Scientist: The target is a stress-response A/B barrel domain-containing protein from Sordariomycetes fungi, possibly just one domain of it. Its sequence is MPVVHVVLMAFEPLATPQETDKIVQSMLALKDKCIHPATQKPYVKSTKGGANLTSDGFAEGYSHSFVMEFETGEECAYYSDEDPVHLEFIESTSGIVSKTLVVDFTPGVF

The starting design is a 75-residue minibinder: GPPPPGSPSVVFGEAELRARVRAYLQMLQRFRERGERRRYDASLSRLDRLAAEDSILARYVAETAAELEREERRR

In silico complex, binder last:
Amino acid sequence: MPVVHVVLMAFEPLATPQETDKIVQSMLALKDKCIHPATQKPYVKSTKGGANLTSDGFAEGYSHSFVMEFETGEECAYYSDEDPVHLEFIESTSGIVSKTLVVDFTPGVF
Amino acid sequence: GPPPPGSPSVVFGEAELRARVRAYLQMLQRFRERGERRRYDASLSRLDRLAAEDSILARYVAETAAELEREERRR
């Protein structure tokens, strides 16, 4: 079953625009860089991201959102737990990204 | 001398820098309160490194820390 992987991201208050732009571009690049070992092919089907437009105090400090799509829960689990490209990306956020919120769902399943 | 290009005091104006320093110190306090030791240490180390090369930032950190300490005592 397909999985939609939603990531909300907040940056540390002294992170500069150069630092935050680098993280944003690195996150978007994961679609092209993440390769599944079983197929040796890219497995992230879609990535969209943007700056949070919410202005009414419901944002909880999150400034950016990203939405990724996987065809299967196995692909999402591999991405989250094992993919060395993704794990290296997580390491690169140290001291720049102050918090994240992650939600996964299968479209239409409530 | 002047802070290096890309330093927080160069990138941000005075009012914005003060607000960001306050938010940073409050973030450190939240990490400590929630037991997020690894994040606390990493962010504190980065603040120390930035302040070592940016005397304007170092001054704002000291001033803001004193303000937050005084506010805490009034509670």

Where on the target does it sit?

Colleague: Mostly on loops. The binder's N-terminal loop and first two helices meet the target's stretch from E12 to P17, along with G95 and the strand residue S98. All the structures and binding outcomes here come from computation, not measurement.

Scientist: What does L47Q do in the binder?

Colleague: It is predicted to be strongly deleterious. L47, in helix 2, only grazes the target's L14, yet with glutamine there is no reliable binding pose. So light a contact hardly explains that, though leucine may also help hold the binder's helices together.

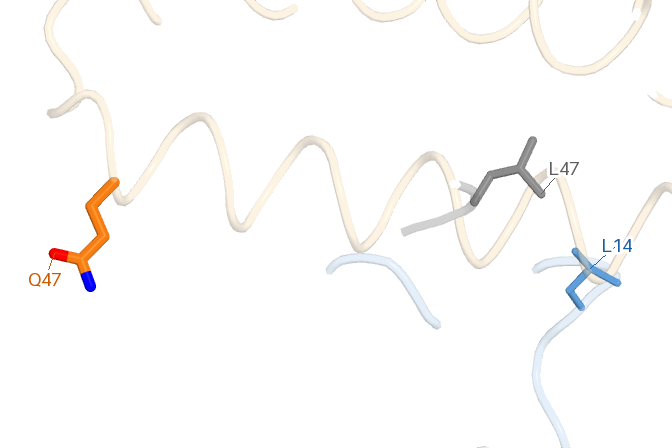
L47Q overlaid on the earlier design's pose near the target's L14, with the old side chain gray, the new one orange and target residues blue. Throughout, dashed lines are the polar contacts of just the one model drawn; the discussion ignores those that don't recur across predictions.

Scientist: And R39A, in the same helix?

Colleague: That is predicted to be neutral. The arginine hydrogen-bonds to the backbone of the target's S98, while alanine makes no lasting contact, so the bond seems dispensable. The starting design remains the parent sequence, the best so far and the base for the next mutation.

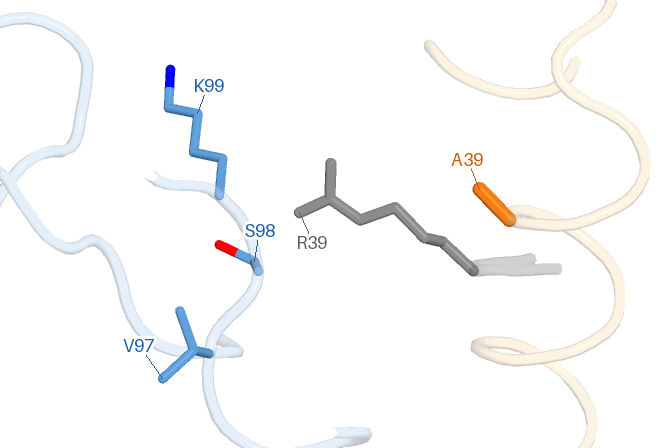
R39A beside the target's V97, S98 and K99.

Scientist: How about G6I, in the N-terminal loop?

Colleague: Predicted affinity is about the same. Glycine brushes the target's T16, and isoleucine brushes T16 and Q18, while the binder's R46 stops packing on G95. The added bulk finds little to grip and is not kept.

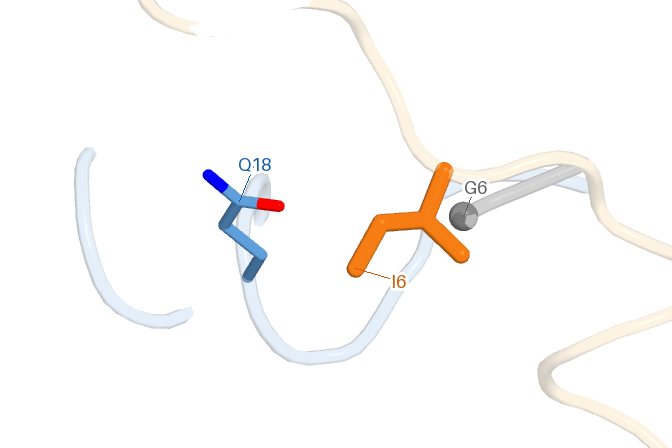
G6I near the target's Q18.

Scientist: What happens with R20Y, in helix 1?

Colleague: Predicted affinity is far lower. R20 lies against the target's P13 and hydrogen-bonds to its backbone, whereas the tyrosine design has no dependable pose. A rigid ring probably cannot copy the way arginine's flexible chain both packs and reaches a backbone carbonyl.

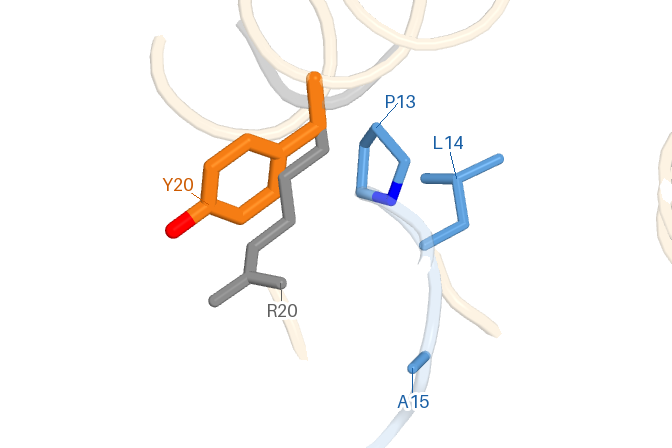
R20Y with the target's P13, L14 and A15.

Scientist: What about R46L, in helix 2?

Colleague: This mutation is predicted to be severely deleterious. R46 packs against the target's G95 and hydrogen-bonds to its backbone. Leucine leaves the binder without a convincing pose, perhaps because it lacks arginine's reach and charged, hydrogen-bonding tip.

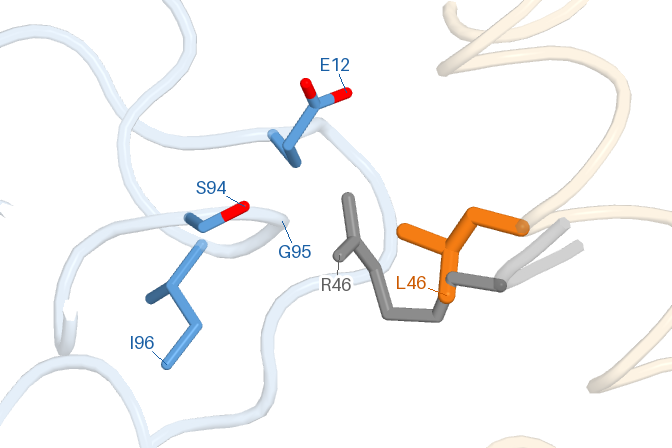
R46L with the target's E12, S94, G95 and I96.

Scientist: And A23S, in helix 1?

Colleague: It is predicted to be neutral. Alanine and serine both rest on the target's P13, so either small side chain appears to fit. The parent sequence keeps alanine.

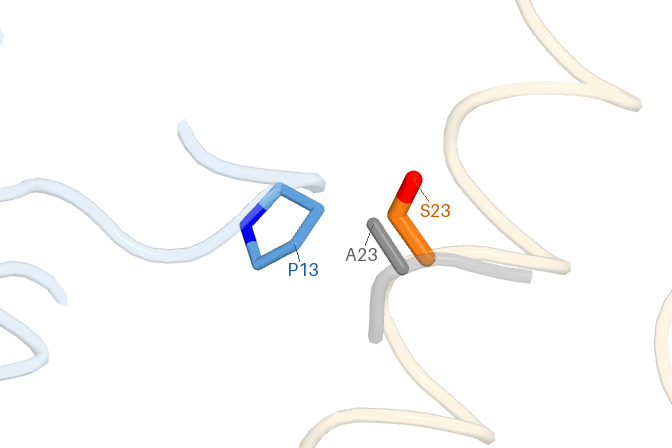
A23S next to the target's P13.

Scientist: What does R39K do?

Colleague: Predicted affinity is higher, making this the new parent sequence. Lysine keeps the positive charge and forms the same hydrogen bond to the target's S98 backbone as arginine. The contacts don't explain the gain, especially since alanine does as well as arginine without that bond.

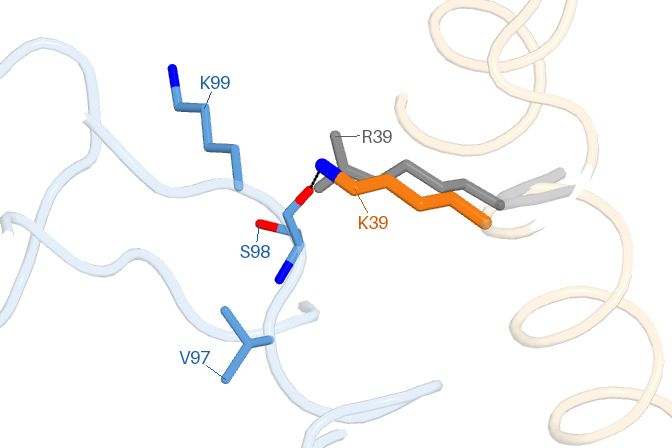
R39K beside the target's V97, S98 and K99.

Scientist: How does S43K, in helix 2, compare with that?

Colleague: It is predicted to be deleterious. Serine hydrogen-bonds to the target's E12; lysine packs on E12 and forms a salt bridge with it, and the binder's L50 gains contact with L14. But the binder's Y24 loses its hydrogen bond and packing with E12, and K39 lets go of S98. The long side chain may displace its neighbors, costing more than the charge pair earns.

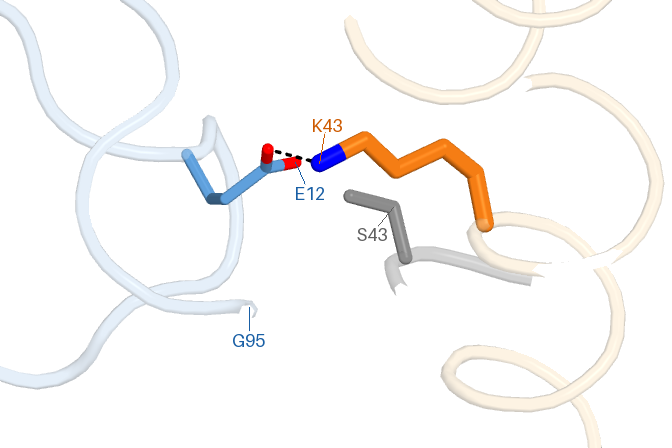
S43K with the target's E12 and G95.

Scientist: What about V11Q, in the N-terminal loop?

Colleague: Predicted affinity is lower. Both residues pack on the target's T16, and glutamine adds a hydrogen bond to Q18. An exposed hydrogen bond competes with water, so it may not make up for losing valine's compact, nonpolar surface.

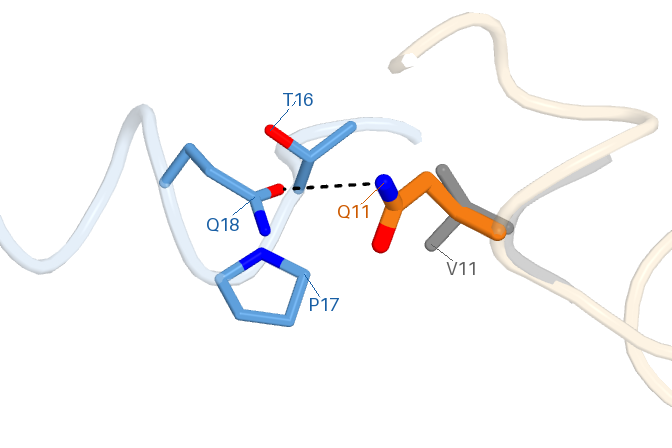
V11Q with the target's T16, P17 and Q18.

Scientist: And R46Y?

Colleague: That is predicted to be strongly deleterious. In the current parent sequence, R46 forms a salt bridge with the target's E19 and packs on G95; with tyrosine, no trustworthy pose emerges. Both leucine and tyrosine remove the positive charge, which suggests that it matters on this acidic patch.

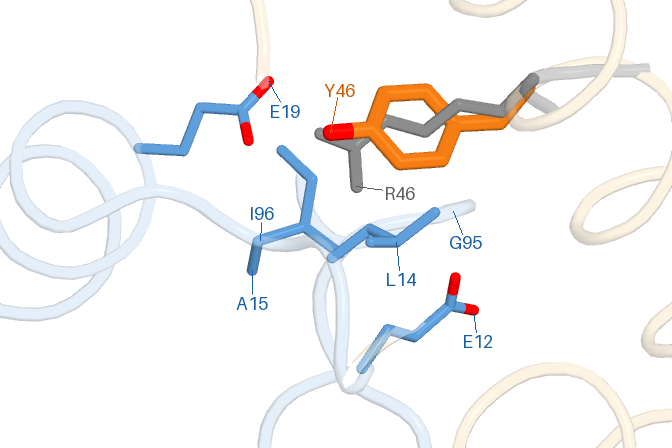
R46Y overlaid on the earlier design's pose, with the target's E12, L14, A15, E19, G95 and I96.

Scientist: What happens with P8I, in the N-terminal loop?

Colleague: Predicted affinity is essentially unchanged. Proline skims the target's L14, isoleucine skims L14 and T16, and the binder's R46 picks up a hydrogen bond to the L14 backbone. Position 8 seems peripheral, and the proline stays.

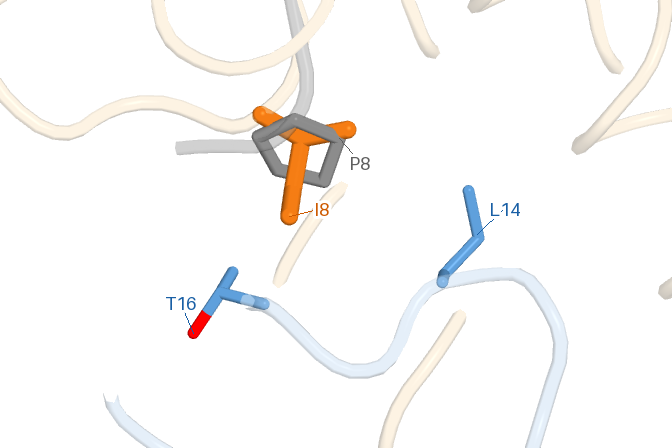
P8I near the target's L14 and T16.

Scientist: How about M27L, in helix 1?

Colleague: The swap is predicted to be deleterious. Methionine covers the target's E12 and P13, whereas leucine reaches only P13, and the binder's K39 loses its bond to S98. Methionine's longer, unbranched chain probably follows this loop more closely.

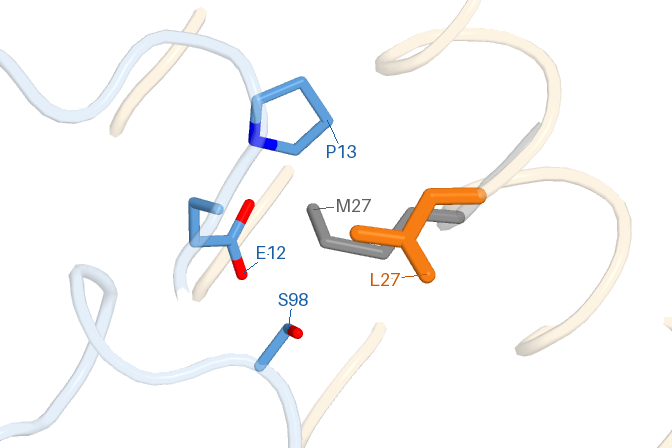
M27L with the target's E12, P13 and S98.

Scientist: And Y24F, in the same helix?

Colleague: It is predicted to be beneficial and joins R39K in the parent sequence. Phenylalanine gives up tyrosine's hydrogen bond to the target's E12 but still packs on E12, P13 and L14. The ring apparently does the useful work, and burying the hydroxyl may cost more than its bond returns.

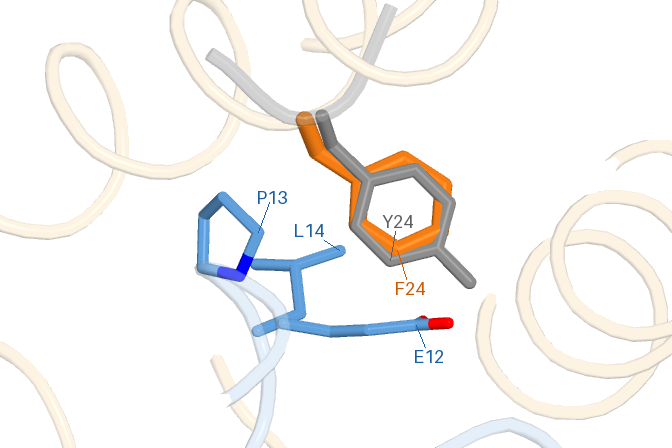
Y24F against the target's E12, P13 and L14.

Scientist: What does F24I do at that position?

Colleague: Predicted affinity is much lower. Where phenylalanine spans the target's E12, P13 and L14, isoleucine gives no reliable pose. Being nonpolar seems insufficient: a shorter, branched side chain probably cannot replace the broad aromatic face that tyrosine and phenylalanine share.

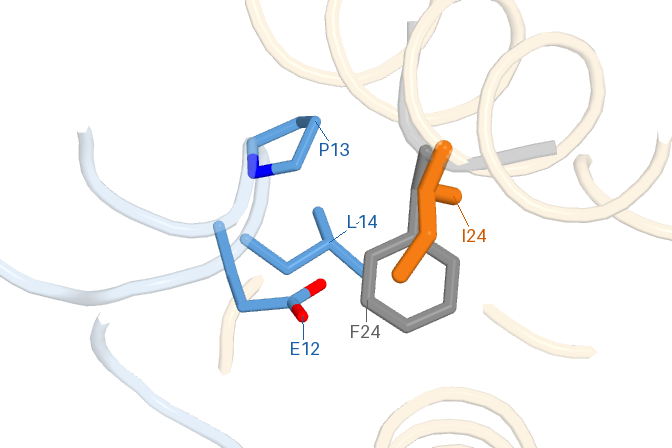
F24I with the target's E12, P13 and L14.

Scientist: What about G6N, in the N-terminal loop?

Colleague: This design's mutation is predicted to be neutral. Asparagine trades glycine's faint contact with the target's T16 for a hydrogen bond to Q18. A bond from a presumably mobile loop may be worth little, and glycine is retained.

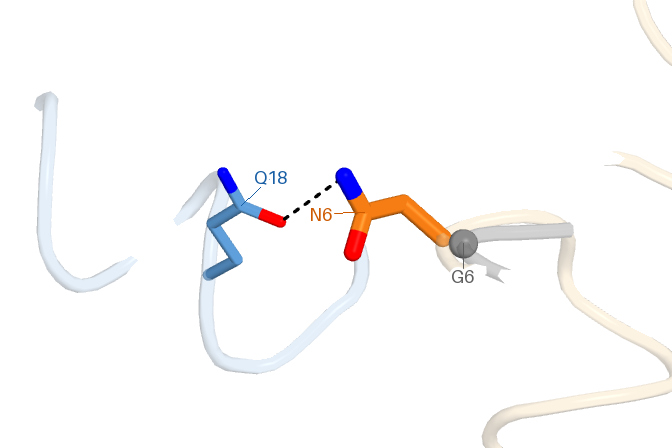
G6N near the target's Q18.

Scientist: And S43P, in helix 2?

Colleague: Predicted affinity is higher, and the mutation is carried forward. Serine's hydrogen bond to the target's E12 gives way to proline packing on G95. The binder's R46 now packs on E12 and I96 and forms a salt bridge with E12, although K39 loses its bond to S98. Proline often disrupts helices, but here it may leave E12 free for R46, without the crowding that lysine seems to cause.

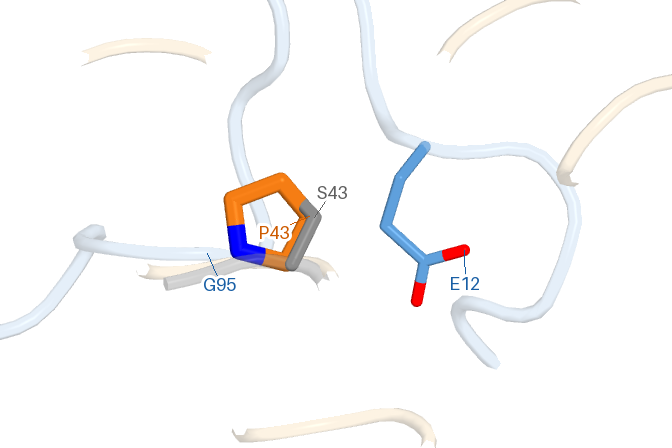
S43P with the target's E12 and G95.

Scientist: How does G6N fare in this new parent sequence?

Colleague: Predicted affinity stays about level. Glycine grazes the target's T16, and asparagine now only grazes T16 and Q18, without the hydrogen bond. Position 6 appears tolerant, and it remains glycine.

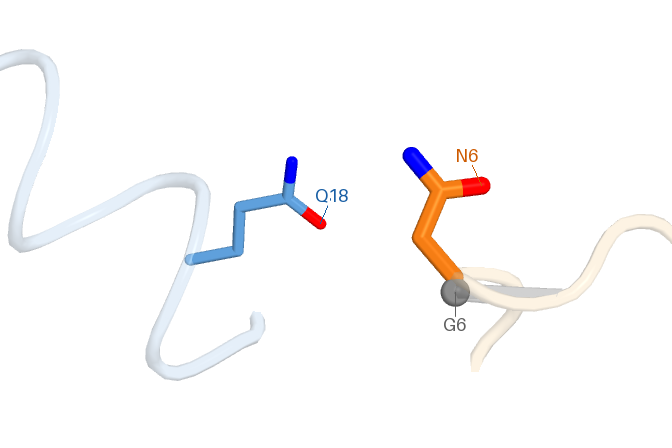
G6N in the S43P background, near the target's Q18.

Scientist: What about S45A, in helix 2?

Colleague: It is predicted to be neutral and is not adopted. Neither residue makes steady contact with the target, and alanine's greater preference for helices brings no evident gain.

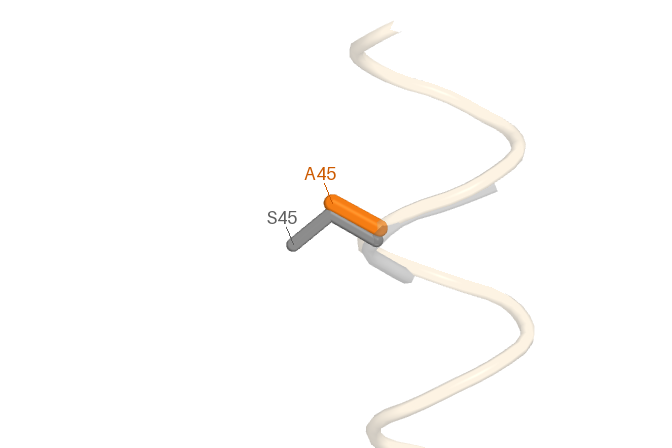
S45A, with no target residue close enough to be drawn.

Scientist: Which design comes out best overall?

Colleague: Y24F/R39K/S43P, whose predicted affinity is far higher than the starting design's and whose interface is modelled with confidence. Its sequence is GPPPPGSPSVVFGEAELRARVRAFLQMLQRFRERGERRKYDAPLSRLDRLAAEDSILARYVAETAAELEREERRR

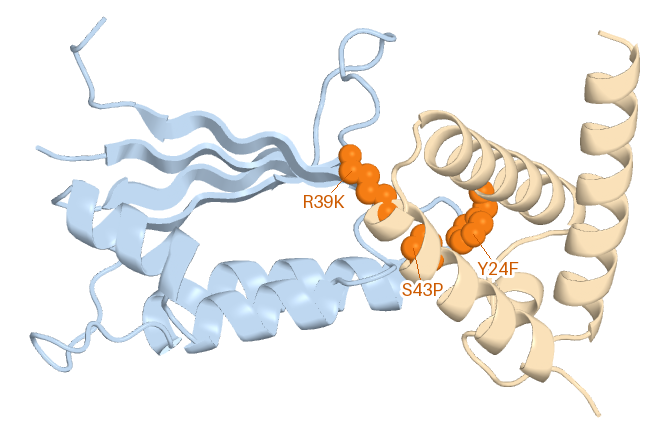
The final complex, with the target pale blue, the binder pale orange and the side chains changed by Y24F/R39K/S43P as orange spheres.

Scientist: So what does this target want from a binder?

Colleague: The predictions favor close packing over the target's E12, P13 and L14. On binder helix 1, that means an aromatic ring at 24, preferably phenylalanine, methionine at 27, a small residue at 23, and arginine at 20 to bond to the P13 backbone. The binder's V11 and F12 cover the target's T16, with F12 also on P17, while L57 in helix 3 meets L14, though F12 and L57 are untested.

On helix 2, the predictions favor arginine at 46, pairing with the target's E12 and E19, and proline at 43, which lies on G95 while the neighboring A42 lies on S94. Lysine is preferred at 39 and leucine at 47, for reasons the contacts leave unclear. Positions 6, 8 and 45 tolerate the mutations tried.

The predictions argue against replacing R20 with tyrosine, removing R46's charge, or putting branched aliphatic side chains at 24 or 27. They also disfavor glutamine at 11 or 47 and lysine at 43: an added hydrogen bond or salt bridge may not repay the packing it disturbs.